User: The target is a cupin domain-containing protein from Gulosibacter, and the binder is a nanobody. Where do they meet?

Target: MFEHPSVPAIQGTTATTHHKAADLPVPRELVPSEHAPSDGCEAGVTELGEFAGCEYGIWEMSTGVMHDTEAEELFVVLEGSATVEFLEPRSASIEIAPGSVVTFAAGTKTRWTVHSERLRKVYLAP

Starting nanobody: QVQLQESGGGLVQPGGSLRLSCAASGFISYNSALSWVRQAPGEGREWVSGIILYNGEKDYADSVKGRFTIARDNVKNTLYLLMDSLKSDDTAVYYCAKGHYGFWIYVPPNVSSWGQGTQVTVSS

The two are predicted to dock like this:
């Protein structure tokens, strides 16, 4: 509980926060080989908080290839470049780079290929 | 911040049963995966079981299939691990973990929150 009320109108109670997402540490761990055919692929997440019933945070992946099953989410790329292939349901792959805004439907099966030294995104997930 | 607190560990004979609980407080999106991960003395972390919240899909490590059951009580925001037919090899600290993005199997990079753990000791 804050000492001062930060309550805007009676509908919302979101506290004012500030994060320099490009600068925050995202600890990484090796992706197990069954999810990453390339040696040394790493990924990690730093959760920042909740907004409007959604979790938000920073996700980062090193150079390499990783398969994943996506949750429902929206993200914005901050740094790096990647190709995301959509395996199920199948659709055209996308090329993402800083400023790309992407949404995933829950259960989408993807293959990520990060071309840069790292790819960093801010995500929002219900 | 999500906080996870495990309980229900203890000393049990081989063949015995335990139920572990993980009470969650704070916000957990329905797109999260909740899981149990264990660590025996001197060993790395071993994923045990997980559940995807939005569809309830469950999975288990081969070492525990048929003996362990994961379950969630949405009303109480509590994750359970029902352990039957316990063996000495099940001795470990058991952690509750919250992950992101369709986490089904051990994917440590996607774990955003860990509990403090509860000790399970199976001794003859």
């Amino acid at each position: 509980m804050f000492e001062h009320p930060s309550v805007p109108a009676i509908q919302g109670t979101t506290a004012t926060t500030h994060h320099k997402a490009a600068d925050l540490p995202v600890p990484r761990e090796l992706v197990p080989s069954e999810h990453a055919p390339s040696d040394g692929c790493e990924a990690g997440v730093t959760e920042l908080g909740e907004f409007a019933g959604c979790e938000y945070g920073i996700w980062e992946m090193s150079t390499g290839v990783m398969h994943d099953t996506e949750a429902e989410e929206l993200f914005v790329v901050l740094e790096g470049s990647a190709t995301v292939e959509f395996l199920e349901p199948r659709s055209a792959s996308i090329e993402i780079a800083p400023g790309s805004v992407v949404t995933f439907a829950a259960g989408t099966k993807t293959r990520w290929t990060v071309h840069s030294e790292r790819l960093r995104k801010v995500y929002l997930a219900p | 911040q999500v906080q996870l607190q495990e309980s229900g560990g203890g000393l049990v004979q081989p063949g015995g049963s335990l139920r572990l609980s993980c009470a969650a407080s704070g916000f957990i999106s329905y797109n999260s995966a909740l899981s149990w991960v264990r660590q025996a003395p001197g060993e790395g972390r071993e994923w045990v079981s997980g559940i995807i919240l939005y569809n309830g899909e469950k999975d288990y490590a081969d070492s525990v299939k048929g003996r362990f059951t994961i379950a969630r009580d949405n009303v109480k925001n509590t994750l359970y691990l029902l352990m039957d037919s316990l063996k000495s090899d099940d001795t470990a600290v058991y952690y509750c973990a919250k992950g992101h993005y369709g986490f089904w199997i051990y994917v440590p990079p996607n774990v955003s929150s860990w509990g403090q753990g509860t000790q399970v000791t199976v001794s003859s």

Expert: The site combines the target's acidic E47, E55 and E72 with hydrophobic surfaces at V45, A71 and P126. Numbering runs sequentially along each chain, without an antibody scheme. All structures and binding effects here are computed by a prediction model, not measured in a laboratory.

User: What does N31L+Y101K do to the starting nanobody?

Expert: It is predicted to be neutral, so the start remains the working design. In CDR1, position 31 loses hydrogen bonds to the target backbone. In CDR3, position 101 leaves target W59 and Y123 for G53 and E55. The pose shifts, and new contacts may offset the losses.

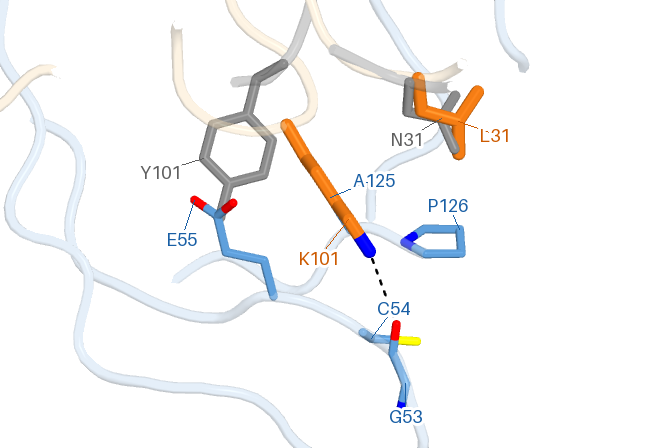
Y101K and N31L near target E55 and P126, with the old binder overlaid on the new pose, old side chains gray, new ones orange and target residues blue. Each close-up shows one of several predicted models, with close polar atoms joined by dashes; the text follows the consensus of the predictions, so the two can differ.

User: And Y54F+Y101K+P109N?

Expert: This variant ranks far better and becomes the working design. In a shifted pose, CDR2 position 54 trades target A106 for T69, E70 and A71. Binder K101 forms a salt bridge with target D68 and hydrogen-bonds to the T69 backbone, while binder N109 only grazes target E29. Ring packing and charge pairing plausibly help, though neither is isolated.

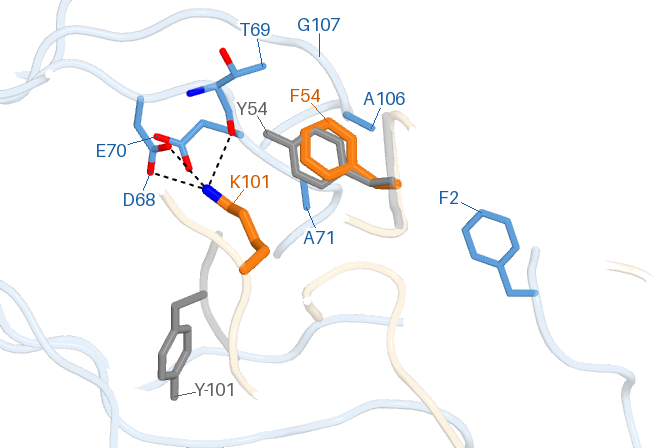
Y101K and Y54F near target D68, T69 and A71, with the old binder overlaid on the new pose.

User: What about G26K+K98L+H100K?

Expert: It is predicted to diminish binding and is dropped. The pose differs, and leucine cannot keep binder K98's salt bridges to target E47 and E55, a likely cost. Position 100 retains target V45 but loses Y123, while position 26 has no lasting contact either way.

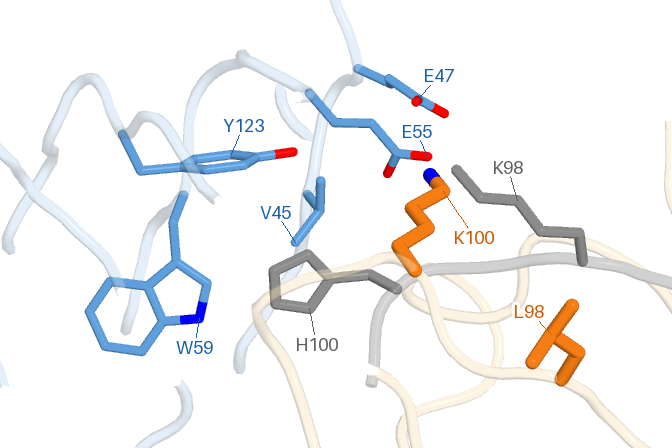
H100K and K98L near target V45, E47, E55 and Y123.

User: How does Y30N+L53V fare?

Expert: It ranks better and is carried forward. Position 30 keeps its backbone hydrogen bond to target P126, and position 53 stays out of steady contact. Binder S29 swaps bonds to the target backbone for one to E55, but the contacts do not clearly explain the gain.

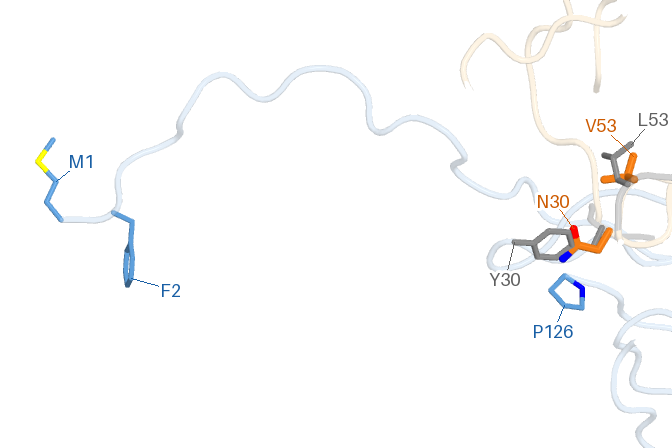
Y30N and L53V with target M1, F2 and P126.

User: What does V107N+N109S do?

Expert: It is predicted to be neutral, and the working design stays. Both new residues hydrogen-bond to target E29, which binder V107 only brushes. Such bonds may merely replace bonds to water.

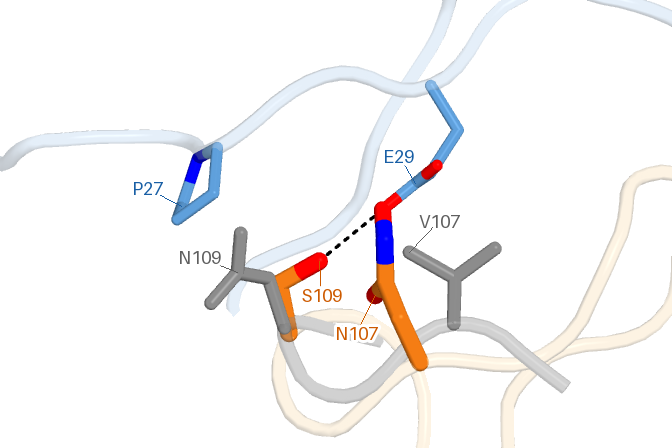
N109S and V107N beside target P27 and E29.

User: And S32H+K98H+H100Y?

Expert: This is predicted to be strongly deleterious and is discarded. Binder H32 gains hydrogen bonds to target E47 and E55, but position 98 loses its salt bridges to them, suggesting that these bonds cannot substitute for charge. Position 100 also exchanges target Y123 for W59.

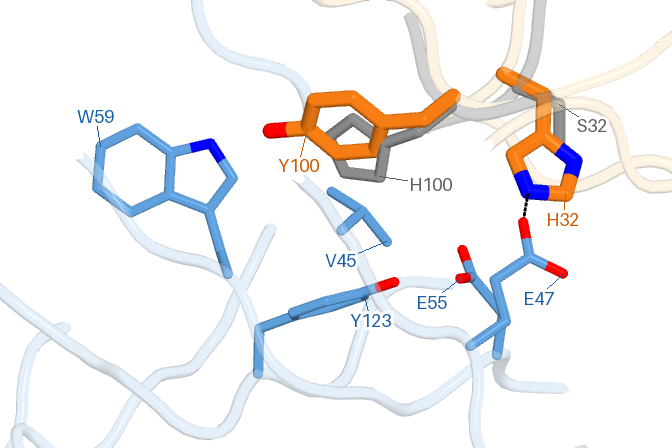
H100Y and S32H near target V45, E47, E55 and W59.

User: What happens with S29E+F54V+V107E?

Expert: It ranks far worse and is dropped. No reliable pose emerges, so its contacts are unknown. The glutamates replace residues beside target E55 and E29, where repulsion is plausible, and valine removes the ring lying against target T69 to A71.

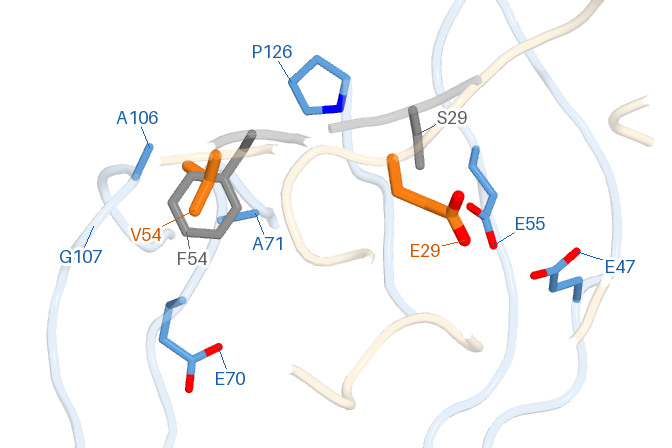
F54V and S29E with target E55, E70 and A71.

User: How about F54N+N109I+N110L?

Expert: It is predicted to diminish binding sharply and is not kept. Binder I109 reaches target V31 and P32, and position 110 trades hydrogen bonds for packing around target V45. The pose shifts and position 54 loses its contacts, for which the added hydrophobic packing apparently cannot compensate.

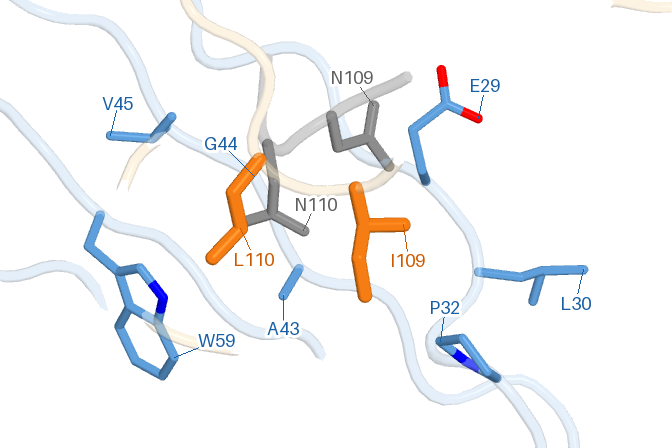
N110L and N109I near target P32, V45 and W59, with the old binder overlaid on the new pose.

User: And F27Y+N31M+K101I?

Expert: This variant ranks worse and is set aside. Binder Y27 adds hydrogen bonds to the target backbone, but position 31 loses its bond to target E73, and position 101 its links to target D68 and T69. Those polar losses may outweigh the gain.

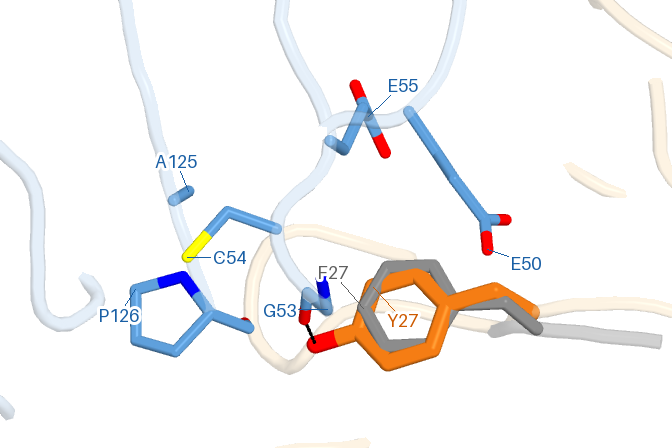
F27Y beside target E50, G53 and P126.

User: What does S29M+F54H+S112N do?

Expert: It is predicted to be strongly deleterious, so the working design stands. Position 29 loses target E55, and binder H54 only skims target A106, although position 112 still bonds to target E47. The shifted pose also costs binder F27 contacts, perhaps because methionine fits poorly nearby.

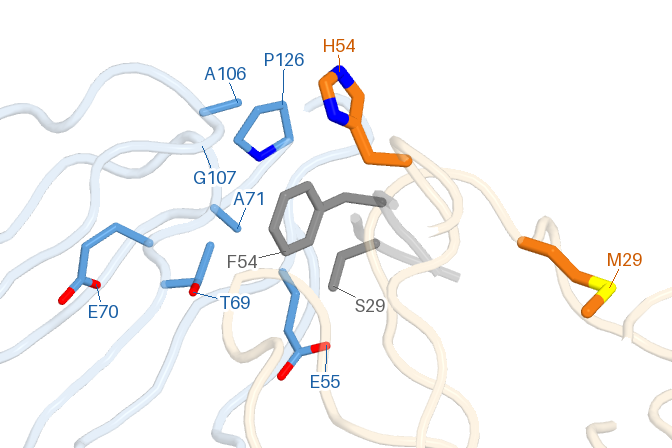
F54H and S29M with target E55, A71 and A106.

User: And S29K+F54T?

Expert: It ranks far worse and is dropped. Despite its charge, binder K29 leaves target E55 and bonds to the G53 backbone instead. The pose shifts, and binder positions 27 and 54 both lose packing, which probably contributes.

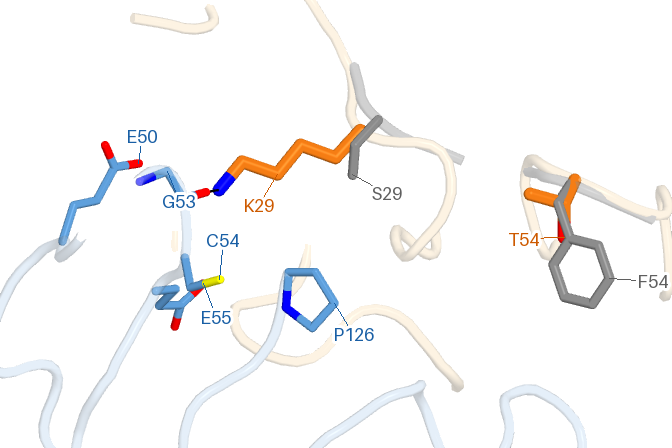
S29K and F54T with target G53 and E55, the old binder overlaid on the new pose.

User: What about K101A+G102D+N110S?

Expert: It is predicted to be deleterious and is not retained. The salt bridge to target D68 disappears, and binder D102, though bonded to target W59, brings a probably repulsive charge near D68. Position 110 loses its hydrogen bonds to target E29 and V45.

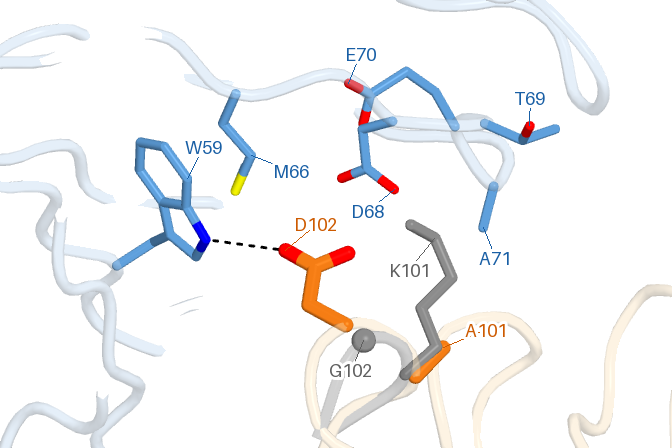
K101A and G102D near target W59, D68 and T69.

User: How does N30Y+N31L+G102A fare?

Expert: It is predicted to boost binding and becomes the working design. Position 31 gives up its bond to target E73 and nestles against E55, Y123 and A125. Binder Y30 and A102 add packing on target P126 and V45, respectively. Binder H100 gains hydrogen bonds to target E55 and Y123, although binder K98 loses its E55 bridge. A closer fit may explain the gain. Since N31L also appears in a neutral variant, context may matter.

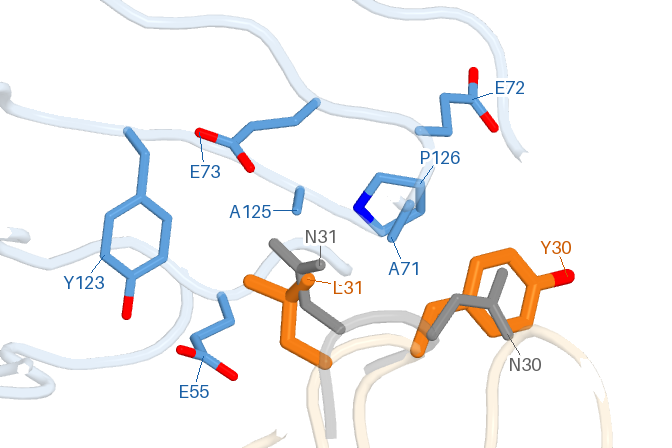
N31L and N30Y near target E55, Y123, A125 and P126.

User: And K98E+F103L+Y106W?

Expert: It ranks far worse and is discarded, with no dependable pose to interpret. Reversing the charge that pairs with target E47 is a likely cause, but binder F103's contact with target V45 and Y106's with target P32 may also suffer.

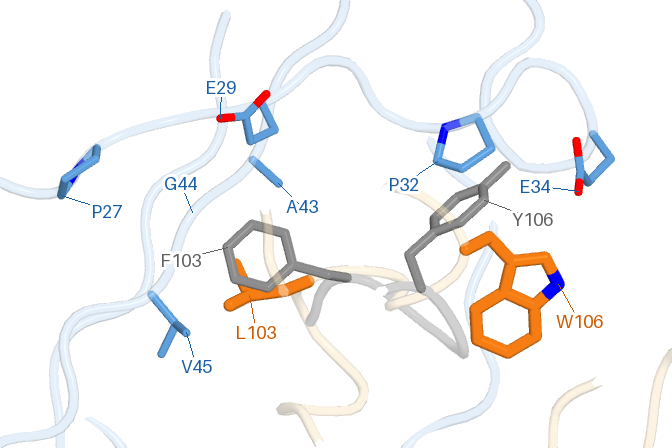
F103L and Y106W with target E29, P32 and V45.

User: What does L31Q+F103M do?

Expert: It is predicted to diminish binding and is dropped. Binder Q31 bonds to target E73 but gives up E55 and Y123, while positions 102 and 103 both lose target V45. Hydrophobic coverage seems worth more here than the added bond.

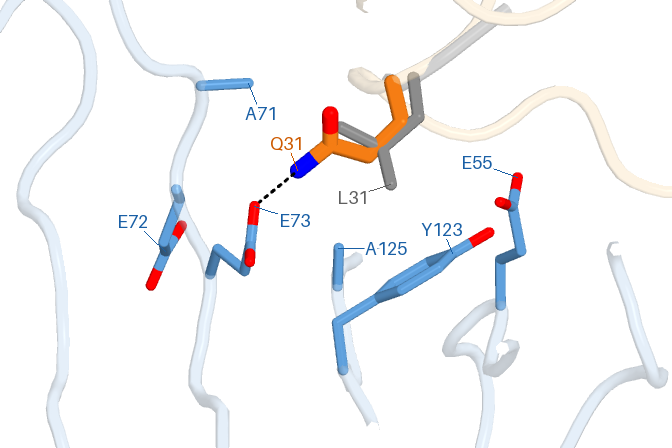
L31Q near target E73, Y123 and A125.

User: How about Y30N+G99A+W104G?

Expert: It ranks worse and is not kept. Binder W104 spans target V31, P32 and M66 and hydrogen-bonds to H35 and D68, whereas glycine scarcely reaches H35. That is the likeliest cost, since position 30 still holds target P126 and position 99 remains without stable contact.

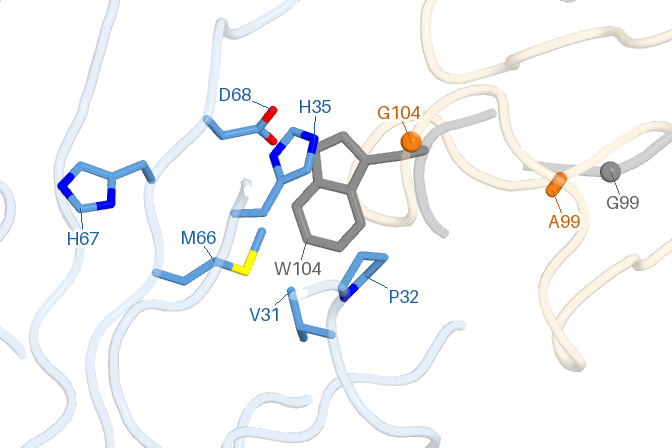
W104G and G99A with target P32, H35, M66 and D68.

User: And Y30L+L31N+F54L?

Expert: It is predicted to be strongly deleterious and is dropped. Position 30 keeps only its backbone bond to target P126, binder N31 makes just glancing contacts, and binder L54 loses target E70. Several packing losses may add up.

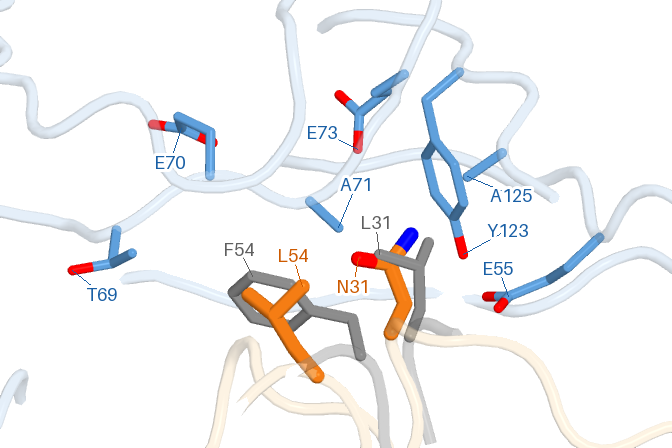
F54L and L31N near target T69, E70, A71 and Y123.

User: Which design ranks highest overall?

Expert: The one carrying N31L+L53V+Y54F+Y101K+G102A+P109N, with position 30 back at tyrosine. It ranks far better than the start, with a confidently predicted interface.

Final nanobody: QVQLQESGGGLVQPGGSLRLSCAASGFISYLSALSWVRQAPGEGREWVSGIIVFNGEKDYADSVKGRFTIARDNVKNTLYLLMDSLKSDDTAVYYCAKGHKAFWIYVPNNVSSWGQGTQVTVSS

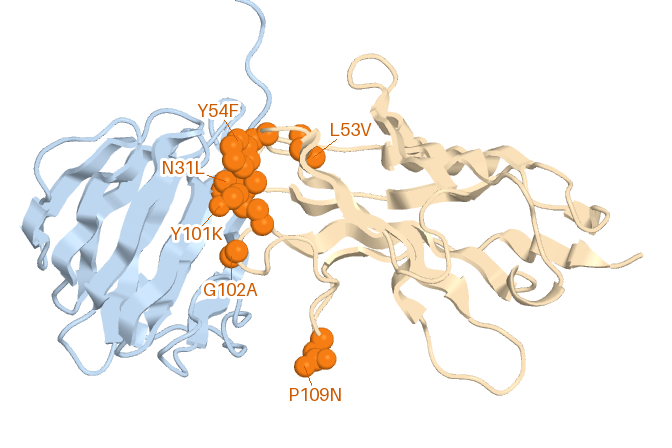
The final complex, with the target pale blue, the binder pale orange and side chains that differ from the start as orange spheres.

User: What does this target want from a binder?

Expert: The predictions favor lysines at binder positions 98 and 101, paired with target E47 and D68. Around them they favor rings: binder F54 against target T69 to A71, F27 against target G53 to E55, F103 over target V45, and W104 between target P32 and M66. Binder L31, A102, Y30 and Y106 add packing, while small, polar S29 and the H100 ring hydrogen-bond to target E55.

They disfavor acidic side chains near the target's carboxylates, removing either lysine, long side chains at binder position 29, and smaller or more polar residues at 54. Extra hydrogen bonds alone promise little. Because the replacements come in groups, each positional preference remains an inference.